Substitutions in a helical minibinder against ribosome-recycling factor

The site on Nocardioides ribosome-recycling factor posed a problem of mixed chemistry. A binder had to cover exposed aromatic rings (Y44, Y45, F70) and a polar strand (T56 to T58) while accommodating both positive (R28, R31) and negative (D71) charges. Its sequences and those below are placed before any substitution.

Target: MINDILNEADDKMGKSVDATREDFATLRAGRITPTVFNKLTVEYYGTPTPIQQLATFTSPEPRVIVIAPFDASAMPNIEKAIRDSDLGVNPSNDGRVLRAVFPELTEERRKDYIKQAREKAEGGRVSVRQVRQKAKQNLEKLEKDGEIGKDDLTGAEKRLDGMTKKHTDAIDDLLKAKEAELLEV

Starting binder: SVTVEELKERIEKAQQGFVEAMKEMKKLAEKADDEDSEDYLEEIKEEKENFGNFIDFMKRKIKKKEEEEQ

Predicted structure:
């Protein structure tokens, strides 16, 4: 029964690390995603239409979005909508596609992303420690109920502490890598 | 005003361009590291949904035009 508790804890701690990795994926240093255009609409056949329904958006370079209208007749209205938006970009038009180049992150925004990354990492470490606490309670219950001895409890708690350190170290490593990415110009 | 034949031609051109764009995005996903690859795959999923909505819009436009021509 000790191994079942420890294996479950290890699995849950791993999921906490994975969730932290996913949280970090929302903090991208240079790559712009098409979601920046979510609020823009364009008149198409007399109907206000979401701009993303009228074109493909590809990101061949981190801060560049290439916009290829499904219907070439929509190009002028798409270009105007982007230019008139509060996105701060002036798309170039080669007759076939639009290219929107987004300015690099300001130092202020970069510092904000680093702050968010640190907060997400702390949340992940808290999650790992919560798994440890639950597993420890379950192990102590086994000893209290007489299902395991005191020496078995001590050994299991040492394994749990090592497992906890392994997973918090993994989160720390993820944070270091994300901070290095966010500081890259 | 636009004809039914013109709308059908626009759909055909859009389909060809969309297939090309999806091939490009797939290449980007294959070259990317694991983090970026997941982003490209989600973007492909969203692009397919958006293109489906475009096609549905165009089909409704064609149906309306066909009814007017009868």
């Amino acid at each position: 029964m000790i191994n079942d508790i420890l294996n479950e804890a290890d699995d849950k701690m791993g999921k906490s690390v994975d969730a932290t990795r996913e949280d970090f994926a929302t903090l991208r240093a240079g790559r712009i995603t098409p979601t920046v255009f979510n609020k823009l609409t364009v008149e198409y056949y007399g109907t206000p239409t979401p701009i993303q329904q009228l074109a493909t958006f590809t990101s061949p370079e981190p801060r560049v979005i290439v916009i290829a209208p499904f219907d070439a007749s929509a190009m002028p209205n798409i270009e105007k909508a982007i230019r008139d938006s509060d996105l701060g970009v002036n798309p170039s038009n080669d007759g076939r596609v639009l290219r929107a180049v987004f300015p690099e992150l300001t130092e202020e925004r970069r510092k904000d992303y680093i702050k968010q990354a640190r907060e997400k990492a702390e949340g992940g470490r808290v999650s790992v420690r919560q798994v440890r606490q639950k597993a420890k309670q379950n192990l102590e219950k086994l000893e209290k109920d007489g299902e395991i001895g005191k020496d078995d409890l001590t050994g299991a708690e040492k394994r749990l502490d090592g497992m906890t350190k392994k997973h918090t170290d993994a989160i720390d490593d993820l944070l270091k890598a994300k901070e290095a990415e966010l500081l890259e110009v | 005003s636009v004809t039914v034949e013109e709308l059908k031609e626009r759909i055909e051109k859009a389909q060809q361009g969309f297939v090309e764009a999806m091939k490009e995005m797939k290449k980007l996903a294959e070259k990317a590291d694991d983090e970026d690859s997941e982003d490209y795959l989600e973007e492909i999923k969203e692009e397919k949904e958006n293109f489906g909505n475009f096609i549905d819009f165009m089909k409704r436009k064609i149906k309306k035009k066909e009814e007017e021509e009868q």

Nothing was measured: all structures and outcomes were computed. Each step was compared with the baseline, the best design up to that point. Substituted positions always belong to the binder.

Step 1. Carrying R10→E/N50→E, the binder was predicted to attach far less firmly, and the model could not place it reliably. In helix 1, R10 had hydrogen-bonded to target Y45 and paired with target D71, which glutamate would probably repel. In helix 2, N50 had rested against target Q52.

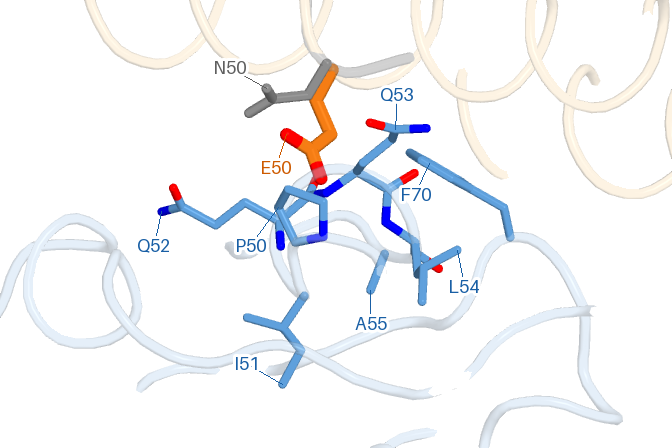
N50→E overlaid on the baseline pose near target Q52, Q53 and F70, with the old side chain gray, the new one orange and target residues blue. Dashes in these pictures mark polar contacts in a single prediction; the text goes by what most predictions agree on, which may be fewer bonds.

Step 2. Predicted binding strength for R10→L/F18→D was much lower than for the baseline, with no dependable pose. Leucine could not retain the polar bonds of R10. Aspartate put a charge where F18 had packed against target T56 and F70, plausibly a costly place to shed water.

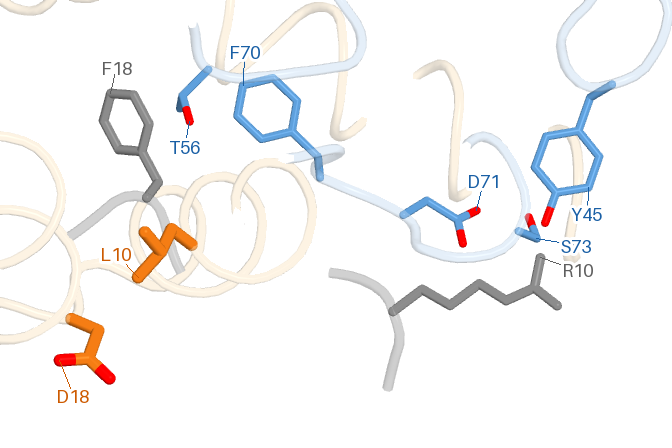
R10→L/F18→D overlaid on the baseline pose near target Y45, T56, F70 and D71.

Step 3. For E35→T/F51→T/F57→M, the prediction was much poorer binding and an uncertain placement. In helix 2, E35 had formed a salt bridge with target R28, while F51 had met target F70 and binder F57 had covered target Y44, Y45 and T47. Losing the two rings may have outweighed any relief of repulsion between E35 and target E181.

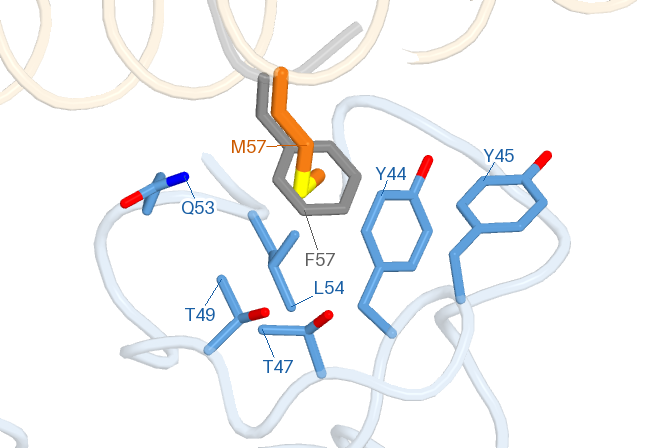
F57→M overlaid on the baseline pose near target Y44, Y45 and T47.

Step 4. The computed effect of E43→Q/E47→N/F54→W on affinity was beneficial, and this variant became the baseline. All three lay in helix 2. Q43 exchanged a salt bridge with target R31 for hydrogen bonds to target S59, and binder D36 paired with R31 instead. N47 preserved the packing on target T56 and the hydrogen bond to the backbone of target F57. W54 stayed against target Y44 and F70 and added a hydrogen bond to Y44, which phenylalanine could not make. The individual contributions were not separable.

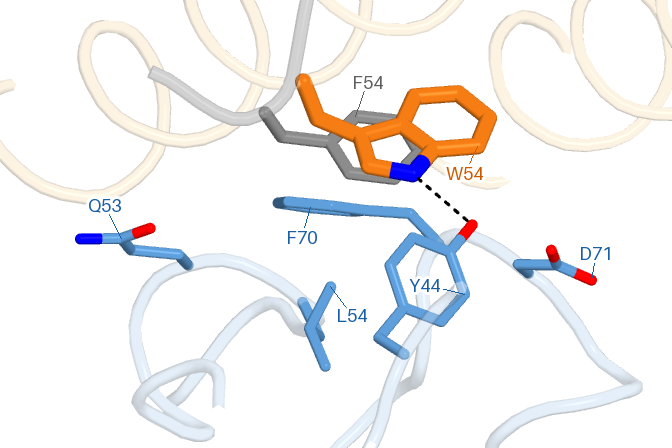
F54→W beside target Y44, Q53, L54, F70 and D71.

Step 5. Upon R10→E/M25→E/L28→V, the complex was expected to form far less readily, and its geometry was unresolved. Glutamate at position 10 again risked repelling target D71. Further along helix 1, M25 had lain against target T58 and L28 against target P60, so added charge and a shorter side chain may also have disrupted packing.

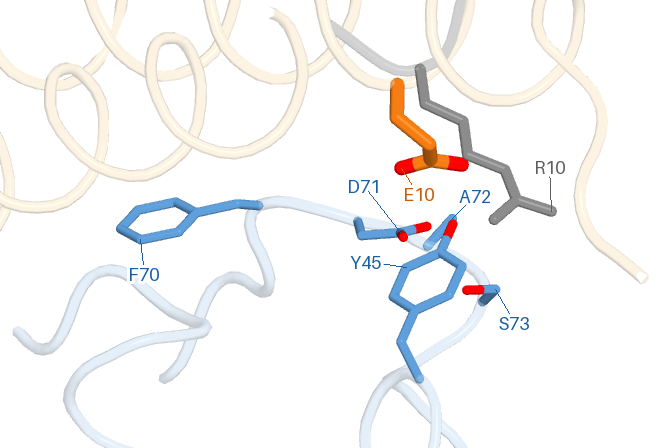
R10→E overlaid on the baseline pose near target Y45, F70 and D71.

Step 6. With M22→L/Q43→I, the binder was predicted to attach about as firmly, and the baseline was retained. M22 had only grazed target T56, and leucine made no consistent contact. I43 traded the hydrogen bonds to target S59 for packing on target P34, suggesting that either kind of contact could serve there.

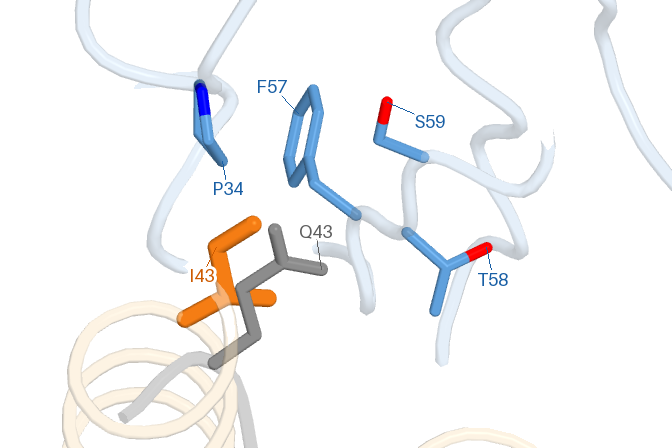
Q43→I beside target P34, F57, T58 and S59.

Step 7. Modelled binding strength for M25→T/N50→M was roughly level with the baseline, so neither substitution was kept. Threonine still reached target T58. M50 lost the hydrogen bond to the backbone of target Q52 but packed against target Q52, Q53 and F70, implying that this bond was dispensable.

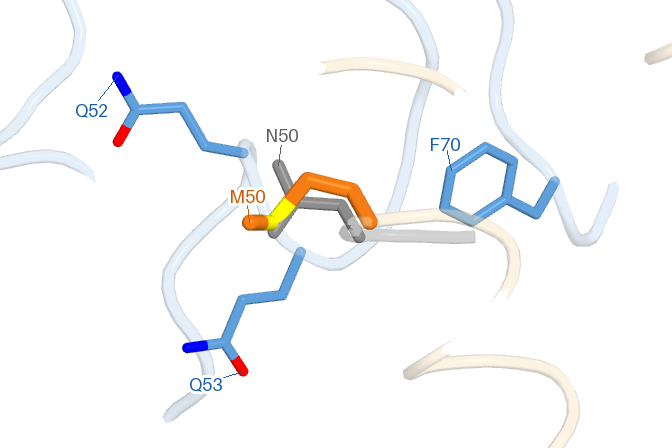
N50→M beside target Q52, Q53 and F70.

Step 8. R10→V/A21→T gave improved binding in the prediction and was carried forward. V10 gave up the hydrogen bond to target Y45 and the salt bridge to target D71, and simply rested against D71. T21 packed on target T56 as alanine had, and binder F18 regained contact with T56. The arginine was evidently not essential, perhaps because exposed salt bridges compete with water, although the gain could have come from either substitution.

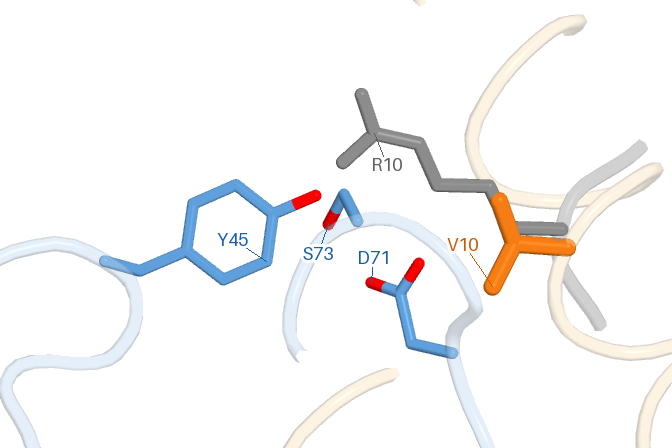
R10→V beside target Y45, D71 and S73.

Step 9. The expected effect of F18→L/N50→G on affinity was favorable, and the variant replaced the baseline. L18 only brushed target T56, and G50 lost the hydrogen bond to target Q52. Meanwhile, binder N53 and W54 gained packing on target Q53, and Q43 lost a hydrogen bond to target S59 but met target F57. The smaller side chains may have let their neighbors settle against the target.

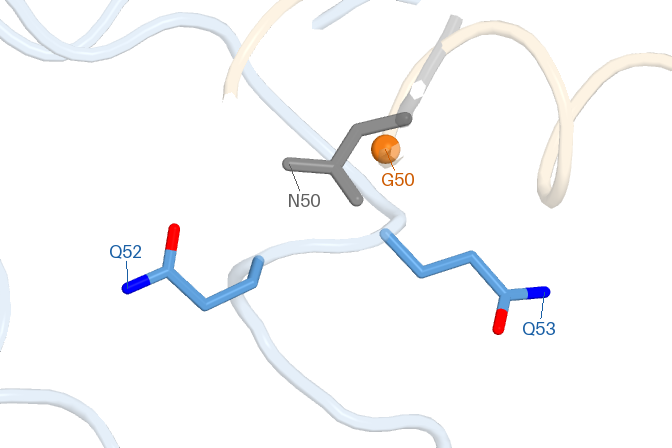
N50→G beside target Q52 and Q53.

Step 10. After M25→S/N47→Y, the modelled complex formed much less readily and the pose shifted. S25 no longer held target T58. Y47 reached target F70 but lost the hydrogen bond to the backbone of target F57, while binder A14 and T21 left target F70 and T56, respectively. The ring may have been too bulky to fit against the strand.

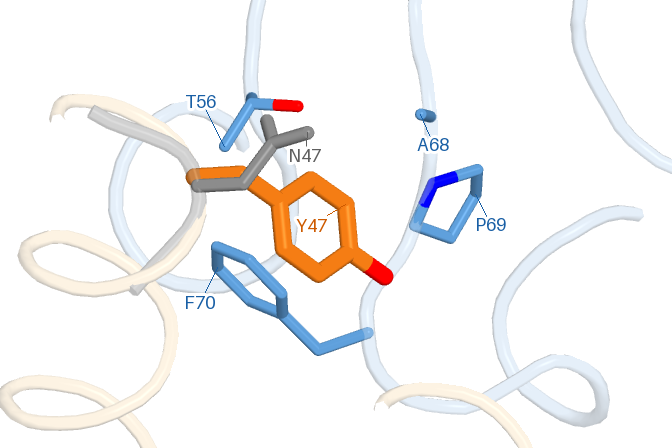
N47→Y beside target T56, P69 and F70, with the baseline binder overlaid on the new pose.

Step 11. Carrying M25→I/N47→E, the binder was expected to attach far less firmly, and no trustworthy pose emerged. M25 had contacted target T58, and N47 target T56 and F57. Glutamate at 47 had made the same contacts in the starting design, and branched threonine had been tolerated at 25, so the contacts offered no clear explanation.

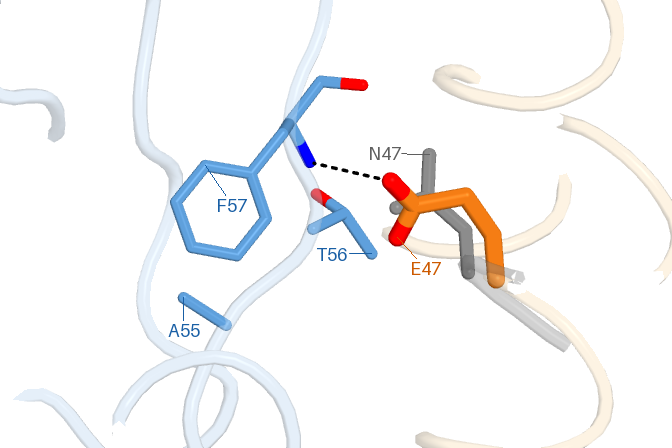
N47→E near target A55, T56 and F57.

Step 12. Computed binding strength for L18→I/N47→H fell far below the baseline. I18 lightly touched target T56 and F70, and H47 kept the backbone hydrogen bond to target F57. However, binder Q43 lost its packing on target F57, and W54 on target Q53. Crowding by histidine was possible, but these modest changes did not account for the size of the drop.

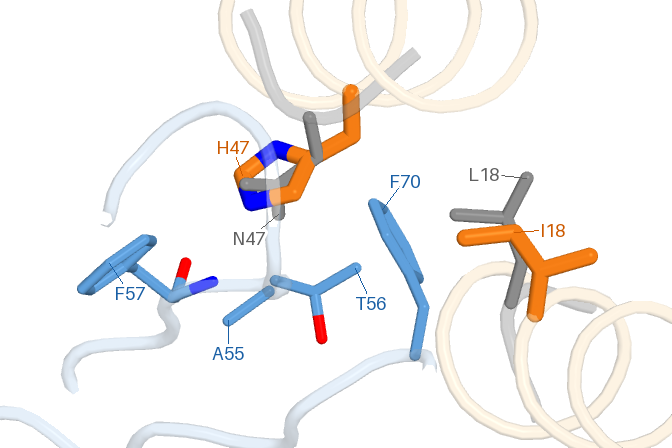
N47→H/L18→I beside target A55, T56, F57 and F70.

Step 13. For A14→K/F51→M, much poorer binding was predicted, without a credible pose. A14 and F51 had both packed against target F70, from opposite helices. A long, charged lysine probably fitted badly in alanine's space, and methionine lacked the flat face of the ring it replaced.

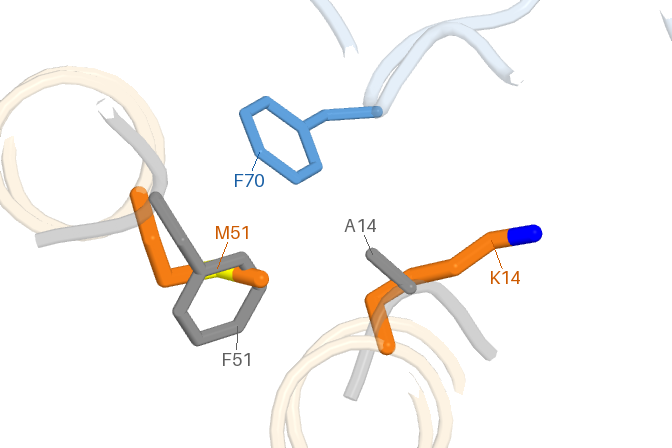
A14→K/F51→M near target F70.

Step 14. The modelled effect of L28→F/F57→Y on affinity was strongly detrimental. F28 packed on target S59, where leucine had skimmed target P60. Binder Y57 contacted target T47 rather than target Y44 and Y45, suggesting that the added hydroxyl displaced the ring from its aromatic partners.

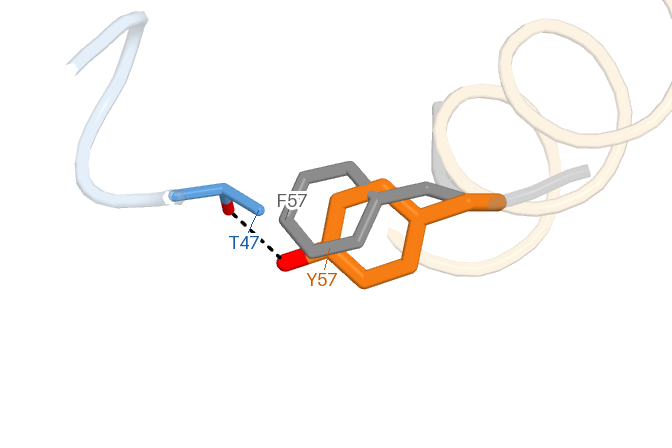
F57→Y beside target T47, with the baseline binder overlaid on the new pose.

Step 15. Upon L18→G/D36→E, the complex was predicted to form far less readily. D36, in helix 2, had paired with both target R28 and R31, whereas the longer glutamate retained only R31. G18 had no stable target contact and may also have destabilized helix 1.

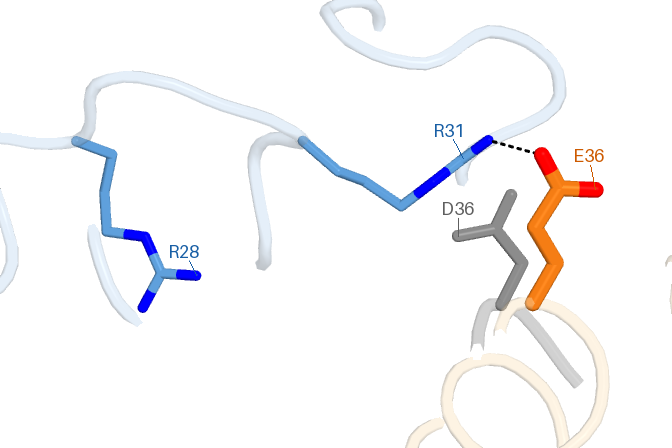
D36→E beside target R28 and R31.

The best design came from step 9 and carried R10→V/F18→L/A21→T/E43→Q/E47→N/N50→G/F54→W. It was predicted to bind far better than the starting design, with a confidently modelled interface.

Final binder: SVTVEELKEVIEKAQQGLVETMKEMKKLAEKADDEDSEDYLEQIKENKEGFGNWIDFMKRKIKKKEEEEQ

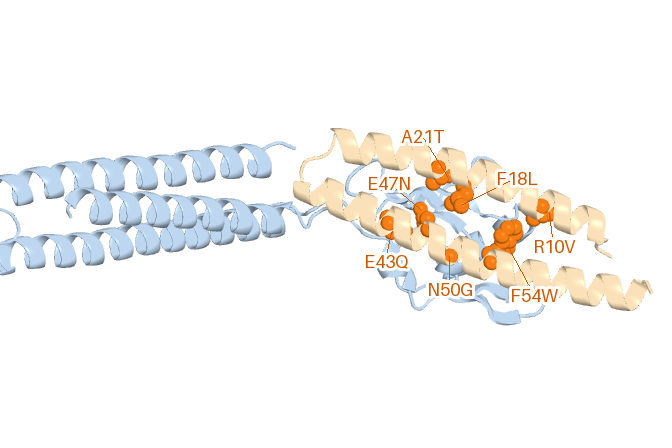
The final complex, with the target pale blue, the binder pale orange and side chains differing from the start as orange spheres.

Because substitutions were always combined, the preferences at single positions remained inferences. The predictions favored covering target Y44, Y45 and F70 with binder W54, F57 and F51, supported by a small A14. Along the target strand, they favored T21 and N47 against T56, with N47 also hydrogen-bonding to the backbone, and methionine or threonine at 25 against T58. Binder D36 suited target R28 and R31. Valine at 10, leucine at 18 and glycine at 50 were favored, while position 43 accepted glutamine or isoleucine. The predictions argued against acidic residues at 10 or 18, lysine at 14, rings at 47, a longer acid at 36 and replacement of the phenylalanines at 51 and 57.